Designing a nanobody against a cytotoxin

Target, a cytotoxin or one domain of it: MKIYYSQLFKEKVNKLPPDVKKILKKKLELLLQNPYHPSLRTKKIQGTKDIFETSITMGIRLTWQYKEDGIILRNIGEHDKTLKNP

Starting nanobody (VHH): QVQLQESGGGLVQSGGSLRLSCAASRNDISFFWAGWYRQAPGNQRELVASILNDGGTDYVDSVKGRFTISRDIAENTVYLQMNSLNPEDTAVYYCKGEFFDGGRLEEYWGKGTQVTVSS

The predicted pose of the binder on its target:
């Protein structure tokens, strides 16, 4: 399963605090194994074409979509701002 | 494609030091995370130290205070300074790097370098 990323995701992830990046790395490993792992709290975002949100920390969300051979990481950041631009 | 090349392994007496290097074959890709793993005969490969692209580090307890991971952004190289080595540190040491490469997050492994600590 391959991991693609948007330019927005790359820019946002590089600005995250180190402790959040460590959690992100663990959560991405879980996401690749099982997107429905309970700790991820994965949900489909209503009103979108199959965009999912996954919890990284209590306040940080990751948005992503399925691709043919993997997933694309779309956006990451604070809950409200991320869900306004998923 | 990226090649990771480890160097700096060898034979050292207990209490000695070694410095491992892991150089990427390209410098036009963005590293996100790098780590040093080790594998002793009959064991699974284990992560011993890691570093994020912002310099944040993490270590397993068995090497804290003895090993230091660092990086050189300009040379796209990661280092592992190993001090106060003991025979239990004997293993093949592998470098792993995760890079933003052409719209994909890719991982690459080095071929490994042997570290042998004699008593």
């Amino acid at each position: 399963m391959k991991i693609y990323y948007s330019q927005l995701f790359k820019e946002k992830v590089n600005k995250l605090p180190p402790d959040v990046k460590k959690i992100l790395k663990k959560k991405l490993e879980l996401l690749l194994q099982n997107p429905y792992h309970p700790s991820l709290r994965t949900k489909k975002i209503q009103g979108t074409k199959d965009i999912f949100e996954t919890s990284i920390t209590m306040g940080i969300r990751l948005t992503w979509q399925y691709k043919e051979d993997g997933i694309i990481l779309r956006n990451i950041g604070e809950h409200d701002k991320t869900l306004k631009n998923p | 494609q990226v090649q990771l090349q480890e160097s700096g392994g060898g034979l050292v007496q207990s209490g000695g030091s070694l410095r491992l290097s892991c150089a990427a074959s390209r410098n036009d890709i963005s590293f996100f995370w790098a780590g040093w793993y080790r594998q002793a005969p009959g064991n699974q490969r284990e992560l011993v130290a890691s570093i994020l692209n912002d310099g944040g580090t993490d270590y397993v307890d068995s090497v804290k205070g003895r090993f230091t991971i660092s990086r050189d952004i300009a040379e796209n190289t990661v280092y592992l300074q190993m001090n106060s080595l003991n025979p239990e540190d004997t293993a093949v040491y592998y470098c792993k790097g995760e890079f933003f490469d052409g719209g994909r997050l890719e991982e690459y492994w080095g071929k490994g370098t042997q570290v042998t600590v004699s008593s």

The site has a strand portion, target Ile3, Tyr4 and Tyr5, and a helical portion that mixes nonpolar residues (Phe9, Val13, Pro18, Leu24, Leu28) with Asn14, Glu29 and several lysines (Lys10, Lys21, Lys22, Lys25). The binder meets it with its three variable loops, CDR1, CDR2 and CDR3. Numbering is sequential along each chain and follows no antibody scheme.

All structures here, and all verdicts on whether binding rises, falls or holds, are computed rather than measured. Each round makes substitutions in the current lead, the best binder so far, beginning with the starting nanobody.

Round 1. Binder Asp54, in CDR2, rests against target Pro18 and forms a salt bridge with Lys21. How is the thermodynamic favourability of binding affected by D54V? Result: It is predicted to fall sharply, and the starting design stays. The variant cannot be placed reliably on the target, probably because uncharged valine cannot pair with the lysine.

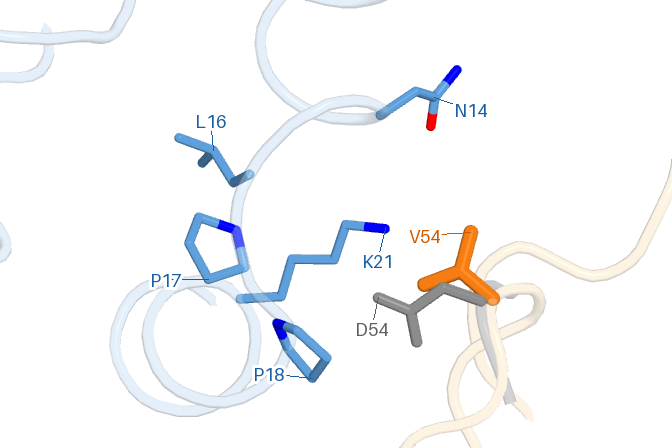
D54V overlaid on the lead's pose near target Pro18 and Lys21, with the old side chain gray, the new one orange and target residues blue. These views use one predicted model apiece and draw its polar contacts as dashes; only those that persist from model to model count as bonds in the text.

Round 2. In CDR2, Asn53 hydrogen-bonds to target Asn14 and Lys21, and Thr57 makes a backbone hydrogen bond to target Lys22. In CDR3, Glu98 pairs with target Lys25, and Phe100 lies against target Tyr5, Lys10 and Val13. How does N53L+T57A+E98D+F100L look for binding? Result: Poor; predicted binding deteriorates greatly, and the set is dropped. No dependable complex emerges. Losing polar and aromatic contacts together may be responsible, but no single substitution can be blamed.

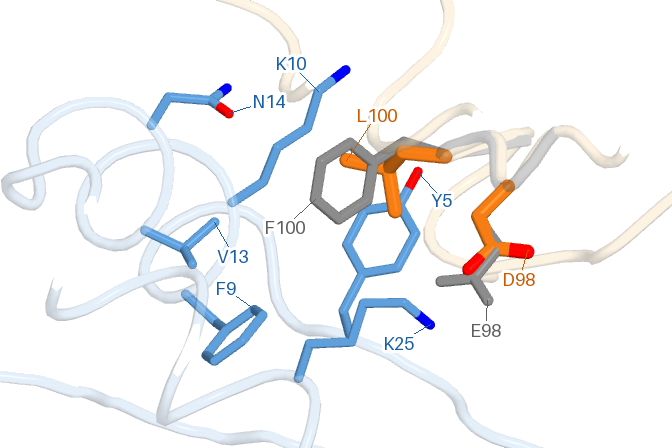
F100L and E98D overlaid on the lead's pose near target Tyr5, Val13 and Lys25.

Round 3. Binder Glu98 forms a salt bridge with target Lys25, while Arg104, also in CDR3, touches target Tyr4 and the like-charged Lys2. Does E98D+R104V disrupt the binder's association with the target? Result: No, modelled association is about the same, and the current lead stands. Asp98 keeps the salt bridge, so the shorter acid appears adequate. Val104 still touches target Tyr4 but gives up both the contact and the likely repulsion with Lys2, effects that may cancel.

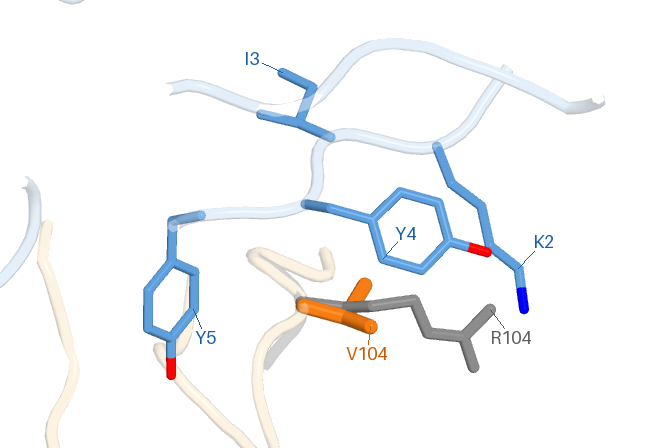
R104V beside target Lys2 and Tyr4.

Round 4. The binder's Asn53 hydrogen-bonds to target Asn14 and Lys21. What does N53D do to the favourability of binding? Result: It goes down steeply in the prediction, so asparagine stays. With no trustworthy bound structure, the cause is uncertain. An acid near a lysine looks attractive, but a further negative charge beside binder Asp54 may unsettle the loop.

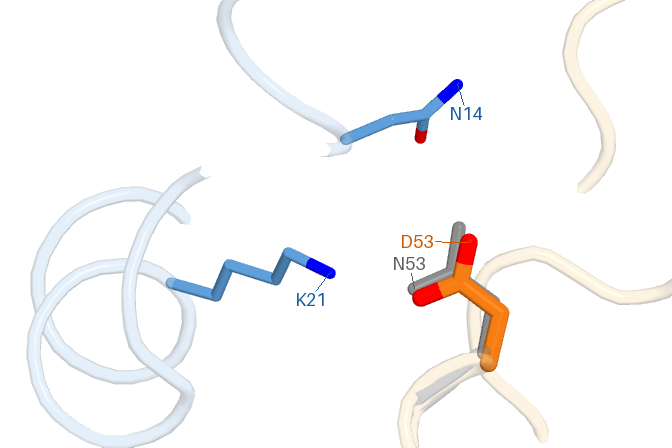
N53D overlaid on the lead's pose near target Asn14 and Lys21.

Round 5. Binder Thr57, in CDR2, makes a backbone hydrogen bond to target Lys22. How does T57G look for binding? Result: Promising: predicted binding improves, and this variant becomes the current lead. Gly57 has no consistent contact with the target, so the contacts do not explain the gain. Glycine may let the loop adopt a more comfortable backbone shape.

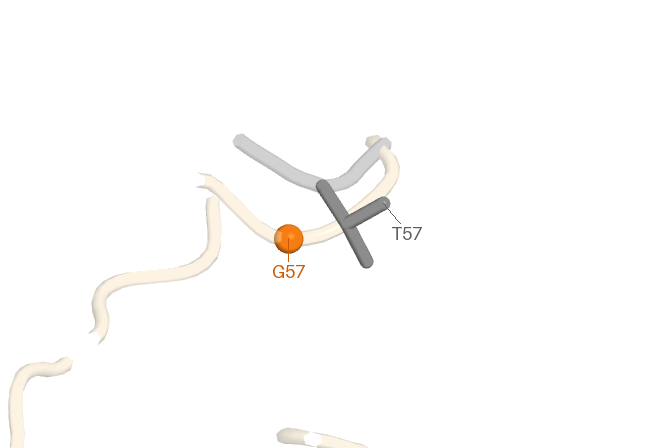
T57G, with no target residue near enough to be drawn.

Round 6. In the current lead, Phe100 of CDR3 sits against target Tyr5, Phe9, Lys10 and Val13. Does F100W disrupt association? Result: Yes, computed association is severely disrupted, and the lead is unchanged. The variant finds no convincing position on the target. Tryptophan is aromatic but larger, and the loop, with its present sequence, may struggle to seat it.

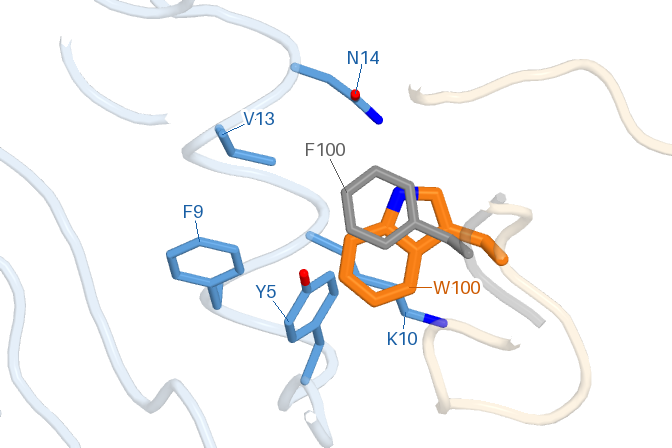
F100W among target Tyr5, Phe9, Lys10 and Val13.

Round 7. Binder Phe100 occupies that same patch, while Arg104 leans on target Tyr4 near the positive charge of target Lys2. How is the favourability of binding affected by F100W+R104V? Result: It is predicted to go up, and both substitutions enter the current lead. Trp100 covers target Tyr5, Phe9, Lys10 and Val13, and Val104 keeps the Tyr4 contact without the like charge. Elsewhere, binder Phe32 gains packing on target Val13 and Lys25, while binder Asn53 loses its hydrogen bonds. Since F100W alone fares badly, valine at 104 appears to make tryptophan acceptable, perhaps by letting CDR3 settle differently.

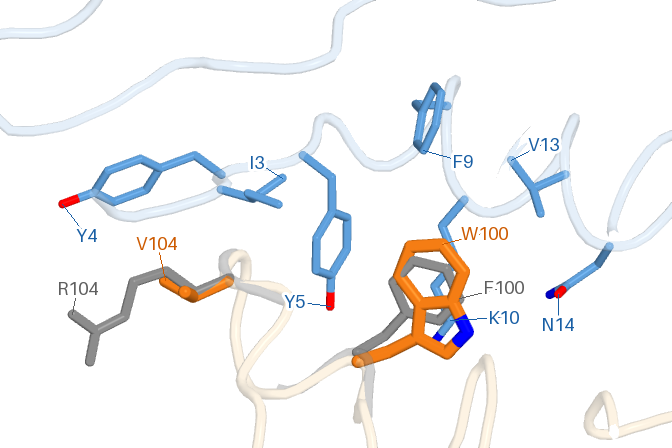
F100W and R104V with target Tyr4, Tyr5, Phe9 and Val13.

Round 8. Binder Trp100 covers the patch around target Phe9, and Gly103 in CDR3 hydrogen-bonds backbone to backbone with target Tyr5. How does W100R+G103Y look for binding? Result: Poor; modelled binding is far weaker, and neither is kept. No clear binding mode appears. Arginine probably suits the largely nonpolar patch badly, and tyrosine may crowd the backbone pairing.

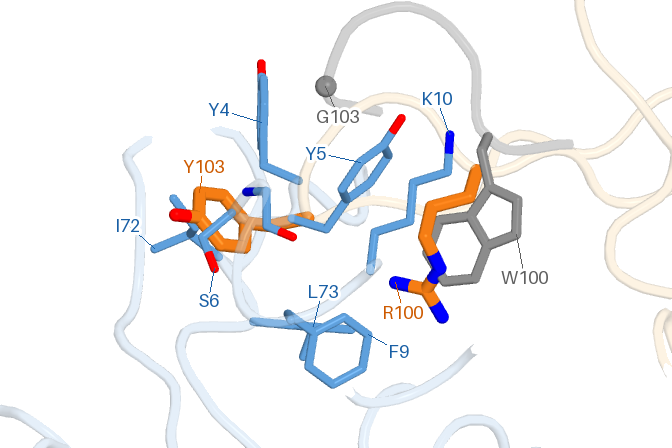
W100R and G103Y overlaid on the lead's pose near target Tyr4, Tyr5 and Phe9.

Round 9. Binder Gly103 and Val104 run along the target strand, bonding to its Tyr5 and touching its Tyr4, respectively. Does G103I+V104Y disrupt association? Result: Yes, a major disruption is predicted, and the current lead holds. The bound arrangement is unresolved. Branched isoleucine may push the backbones apart, though the larger residue at 104 could also contribute.

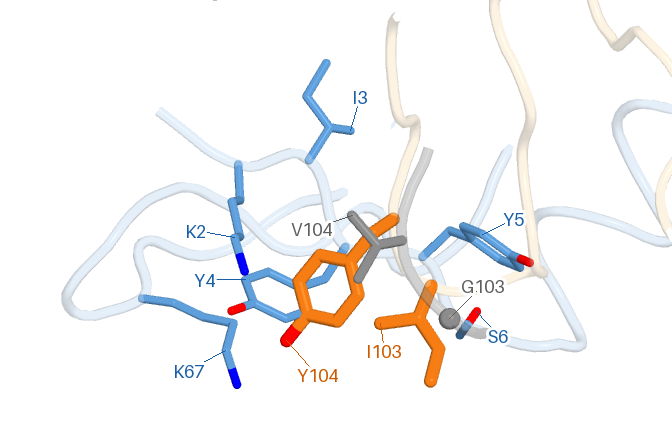
G103I and V104Y overlaid on the lead's pose near target Tyr4 and Tyr5.

Round 10. Trp33 in CDR1 lies against target Lys25, and Leu52 in CDR2 against target Lys21 and Lys22. Binder Asp54 pairs with target Lys21, and binder Gly103 with target Tyr5. How does the favourability of binding respond to W33D+L52W+D54T+G103F? Result: It drops heavily in the calculation, and the set is discarded. The model cannot settle on a complex. Packing, a salt bridge and strand pairing are all plausibly disturbed, and their shares cannot be separated.

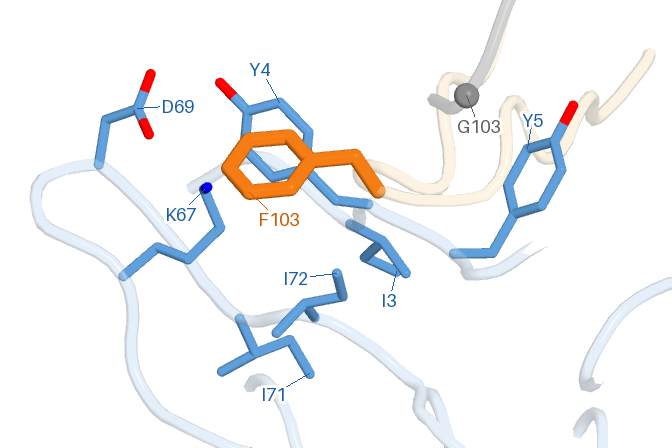
G103F overlaid on the lead's pose near target Ile3, Tyr4 and Tyr5.

Round 11. Binder Trp100 contacts target Tyr5, Phe9, Lys10 and Val13, while Leu105 in CDR3 meets target Ile3 through both packing and backbone hydrogen bonding. How does W100L+L105V look for binding? Result: Poor; expected binding declines sharply, so the lead is retained. The variant has no reliable placement. Both replacements are nonpolar but smaller, which suggests that hydrophobicity without enough reach is insufficient.

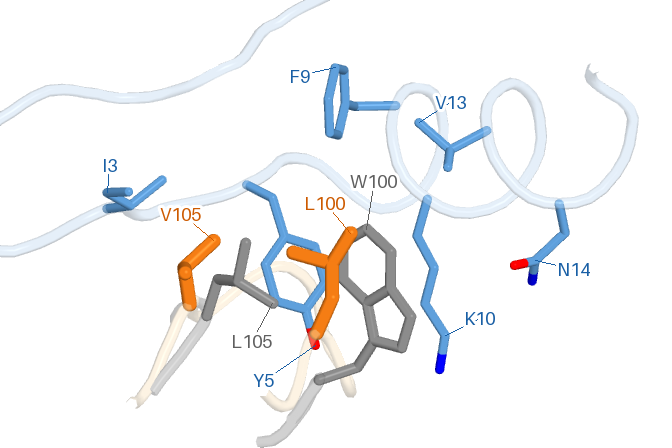
W100L and L105V overlaid on the lead's pose near target Ile3, Tyr5 and Phe9.

Round 12. In CDR3, Gly102 only grazes target Tyr5, while Leu105 packs and pairs backbones with target Ile3. Does G102Y+L105Q disrupt association? Result: Yes, modelled association suffers greatly, and the pair is dropped. No credible bound structure is found. Polar glutamine may be a poor partner for isoleucine, and losing glycine may strain the loop's turn.

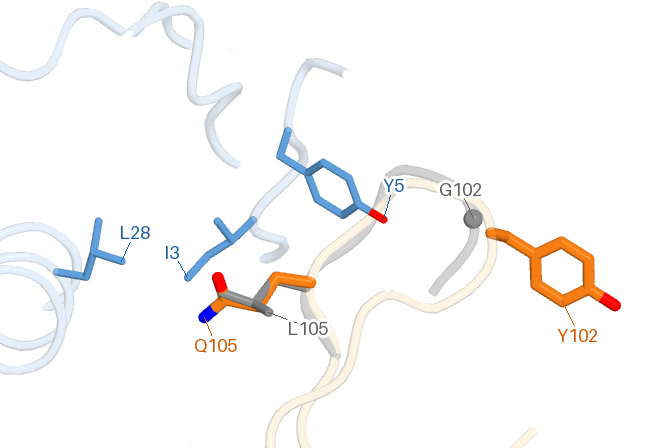
L105Q and G102Y overlaid on the lead's pose near target Ile3, Tyr5 and Leu28.

Round 13. Ser30 in CDR1 brushes target Lys10, and binder Asn53 now has no lasting contact. Binder Glu98 pairs with target Lys25, and Trp100 covers the target's Phe9 patch. How is the favourability of binding affected by S30R+N53L+E98D+W100L? Result: It is predicted to go far down, and nothing is carried forward. The new contacts cannot be established. Leucine at 100 is a suspect, as in rounds 2 and 11, but is not tested alone; Arg30 might also repel target Lys10.

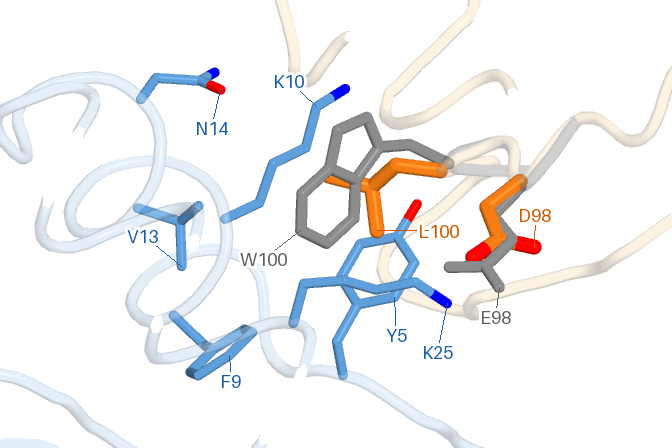
W100L and E98D overlaid on the lead's pose near target Phe9, Val13 and Lys25.

Round 14. Binder Leu52 nestles against target Lys21 and Lys22. How does L52Q look for binding? Result: Poor; computed binding deteriorates badly, and leucine stays. The binder's position becomes uncertain. Lysine has a long hydrocarbon stem beneath its charged tip, and leucine probably fits against those stems better than polar, flexible glutamine does.

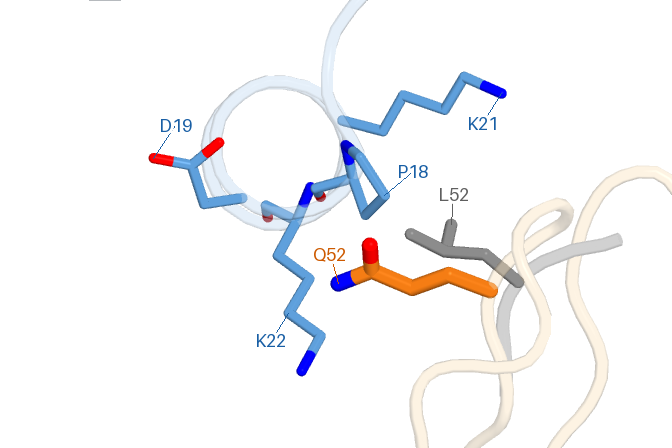
L52Q overlaid on the lead's pose near target Pro18, Lys21 and Lys22.

Round 15. Binder Leu52 touches those same lysines, and Gly103 bonds to the backbone of target Tyr5. Does L52M+G103S disrupt association? Result: Yes, the predicted loss is large, and the current lead remains. Even these mild changes leave no well-defined complex. Leucine's branched shape, glycine's lack of a side chain, or both may be needed.

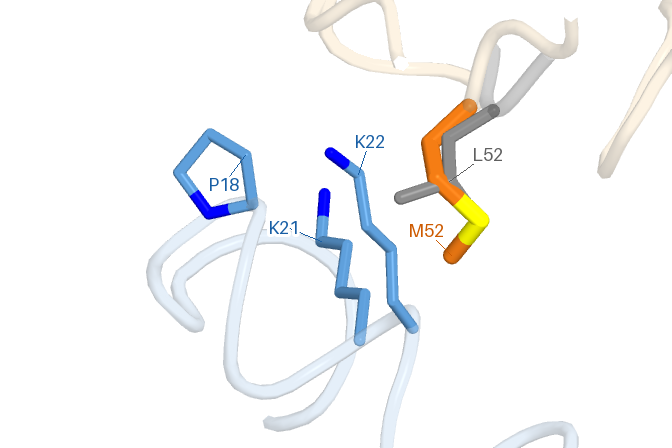
L52M beside target Pro18, Lys21 and Lys22.

Round 16. Binder Gly103 holds target Tyr5 through backbone hydrogen bonding. What happens to the favourability of binding with G103R? Result: It falls steeply in the model, and glycine is kept. No bound geometry can be trusted. This round isolates position 103, and every other variant altered there also fares badly, suggesting that the pairing needs glycine's small size or backbone freedom.

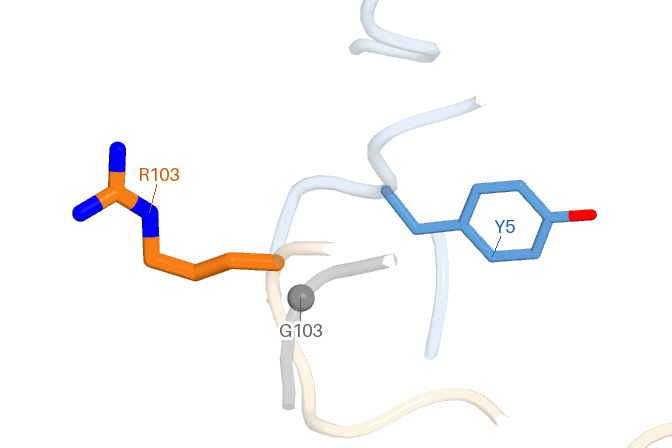
G103R beside target Tyr5.

Round 17. In CDR1, Phe32 touches target Val13, Leu24 and Lys25, and Trp33 shares that lysine. Binder Asp54 pairs with target Lys21, and Trp100 lies on the target's Phe9 patch. How does F32E+W33I+D54L+W100F look for binding? Result: Poor; predicted binding is much worse, and the set is rejected. The variant cannot be positioned with confidence. Phenylalanine at 100 serves in earlier leads, so the lost CDR1 rings and salt bridge seem likelier causes.

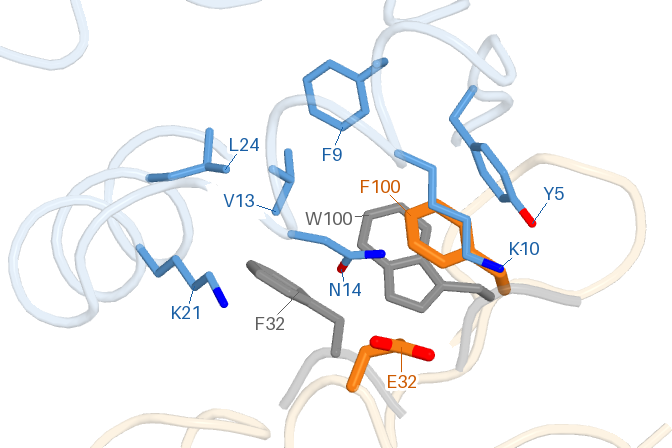
W100F and F32E overlaid on the lead's pose near target Phe9, Val13 and Leu24.

Round 18. Ala34 in CDR1 makes no regular target contact, and Gly56 in CDR2 only skims target Lys22. In CDR3, Glu98 pairs with target Lys25, and Asp101 makes a backbone hydrogen bond to target Tyr5. Does A34M+G56N+E98D+D101L disrupt association? Result: No, association is predicted to be promoted, and all four join the current lead. Asn56 rests on target Pro18 and hydrogen-bonds to Lys22, to which binder Gly57 also gains a backbone hydrogen bond. Asp98 keeps the salt bridge, Leu101 scarcely reaches target Tyr5, and Met34 has no stable target contact. The added CDR2 contacts are a plausible explanation, although no substitution is isolated.

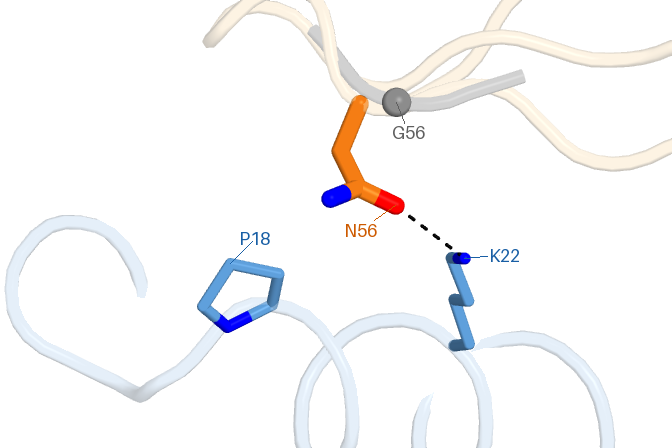
G56N beside target Pro18 and Lys22.

Round 19. Binder Phe32 contacts target Val13, Leu24 and Lys25, and binder Asn56 engages target Pro18 and Lys22. In CDR3, Gly103 and Leu105 pair with target Tyr5 and Ile3, respectively. How is the favourability of binding affected by F32I+N56R+G103L+L105D? Result: It is predicted to plunge, and the current lead stands. No dependable structure results. Replacing Gly103 could be enough, while arginine near a lysine and aspartate against isoleucine may add to the cost.

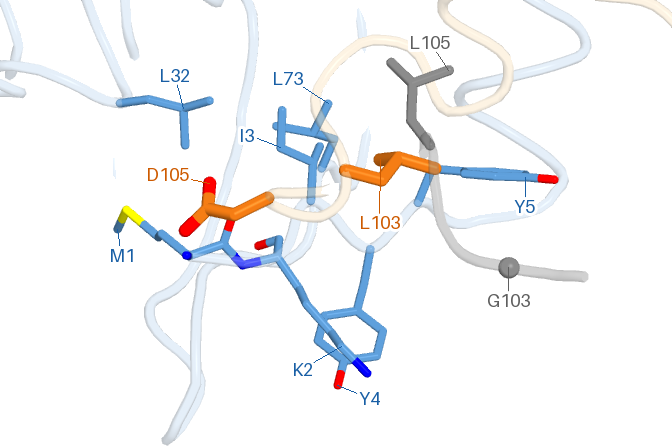
G103L and L105D overlaid on the lead's pose near target Ile3, Tyr4 and Tyr5.

The best design overall comes from round 18. It carries A34M+G56N+T57G+E98D+F100W+D101L+R104V, has a confidently modelled interface, and is predicted to bind far better than the start.

Final sequence: QVQLQESGGGLVQSGGSLRLSCAASRNDISFFWMGWYRQAPGNQRELVASILNDGNGDYVDSVKGRFTISRDIAENTVYLQMNSLNPEDTAVYYCKGDFWLGGVLEEYWGKGTQVTVSS

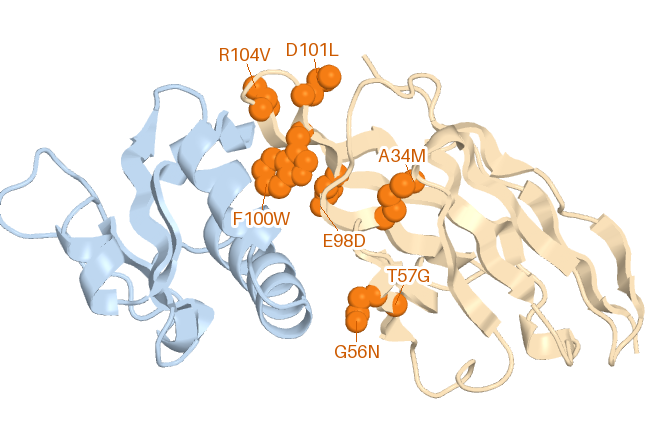
The whole final complex, with the target pale blue, the binder pale orange and side chains that differ from the start as orange spheres.

Along the target strand, the predictions favour a CDR3 that pairs backbone to backbone, with glycine at 103 opposite target Tyr5, valine at 104 on target Tyr4 and leucine at 105 on target Ile3. They favour an aromatic residue at binder position 100 for target Tyr5, Phe9, Lys10 and Val13, with tryptophan succeeding alongside Val104 but not Arg104.

On the helices, they favour meeting the lysines with both packing and polar partners. Binder Phe32 and Trp33 lay rings against target Lys25 while an acid at 98, of either length, pairs with its charge. Binder Leu52 lies on target Pro18, Lys21 and Lys22, binder Asp54 pairs with Lys21, and binder Asn56 and Gly57 hydrogen-bond to Lys22.

The clearest things to avoid in the binder, by these predictions, are a side chain at 103, glutamine at 52, aspartate at 53 and loss of the acid at 54. Nonaromatic residues at 32, 33 or 100, and smaller or polar ones at 105, also look unfavourable, though that evidence comes only from combined substitutions.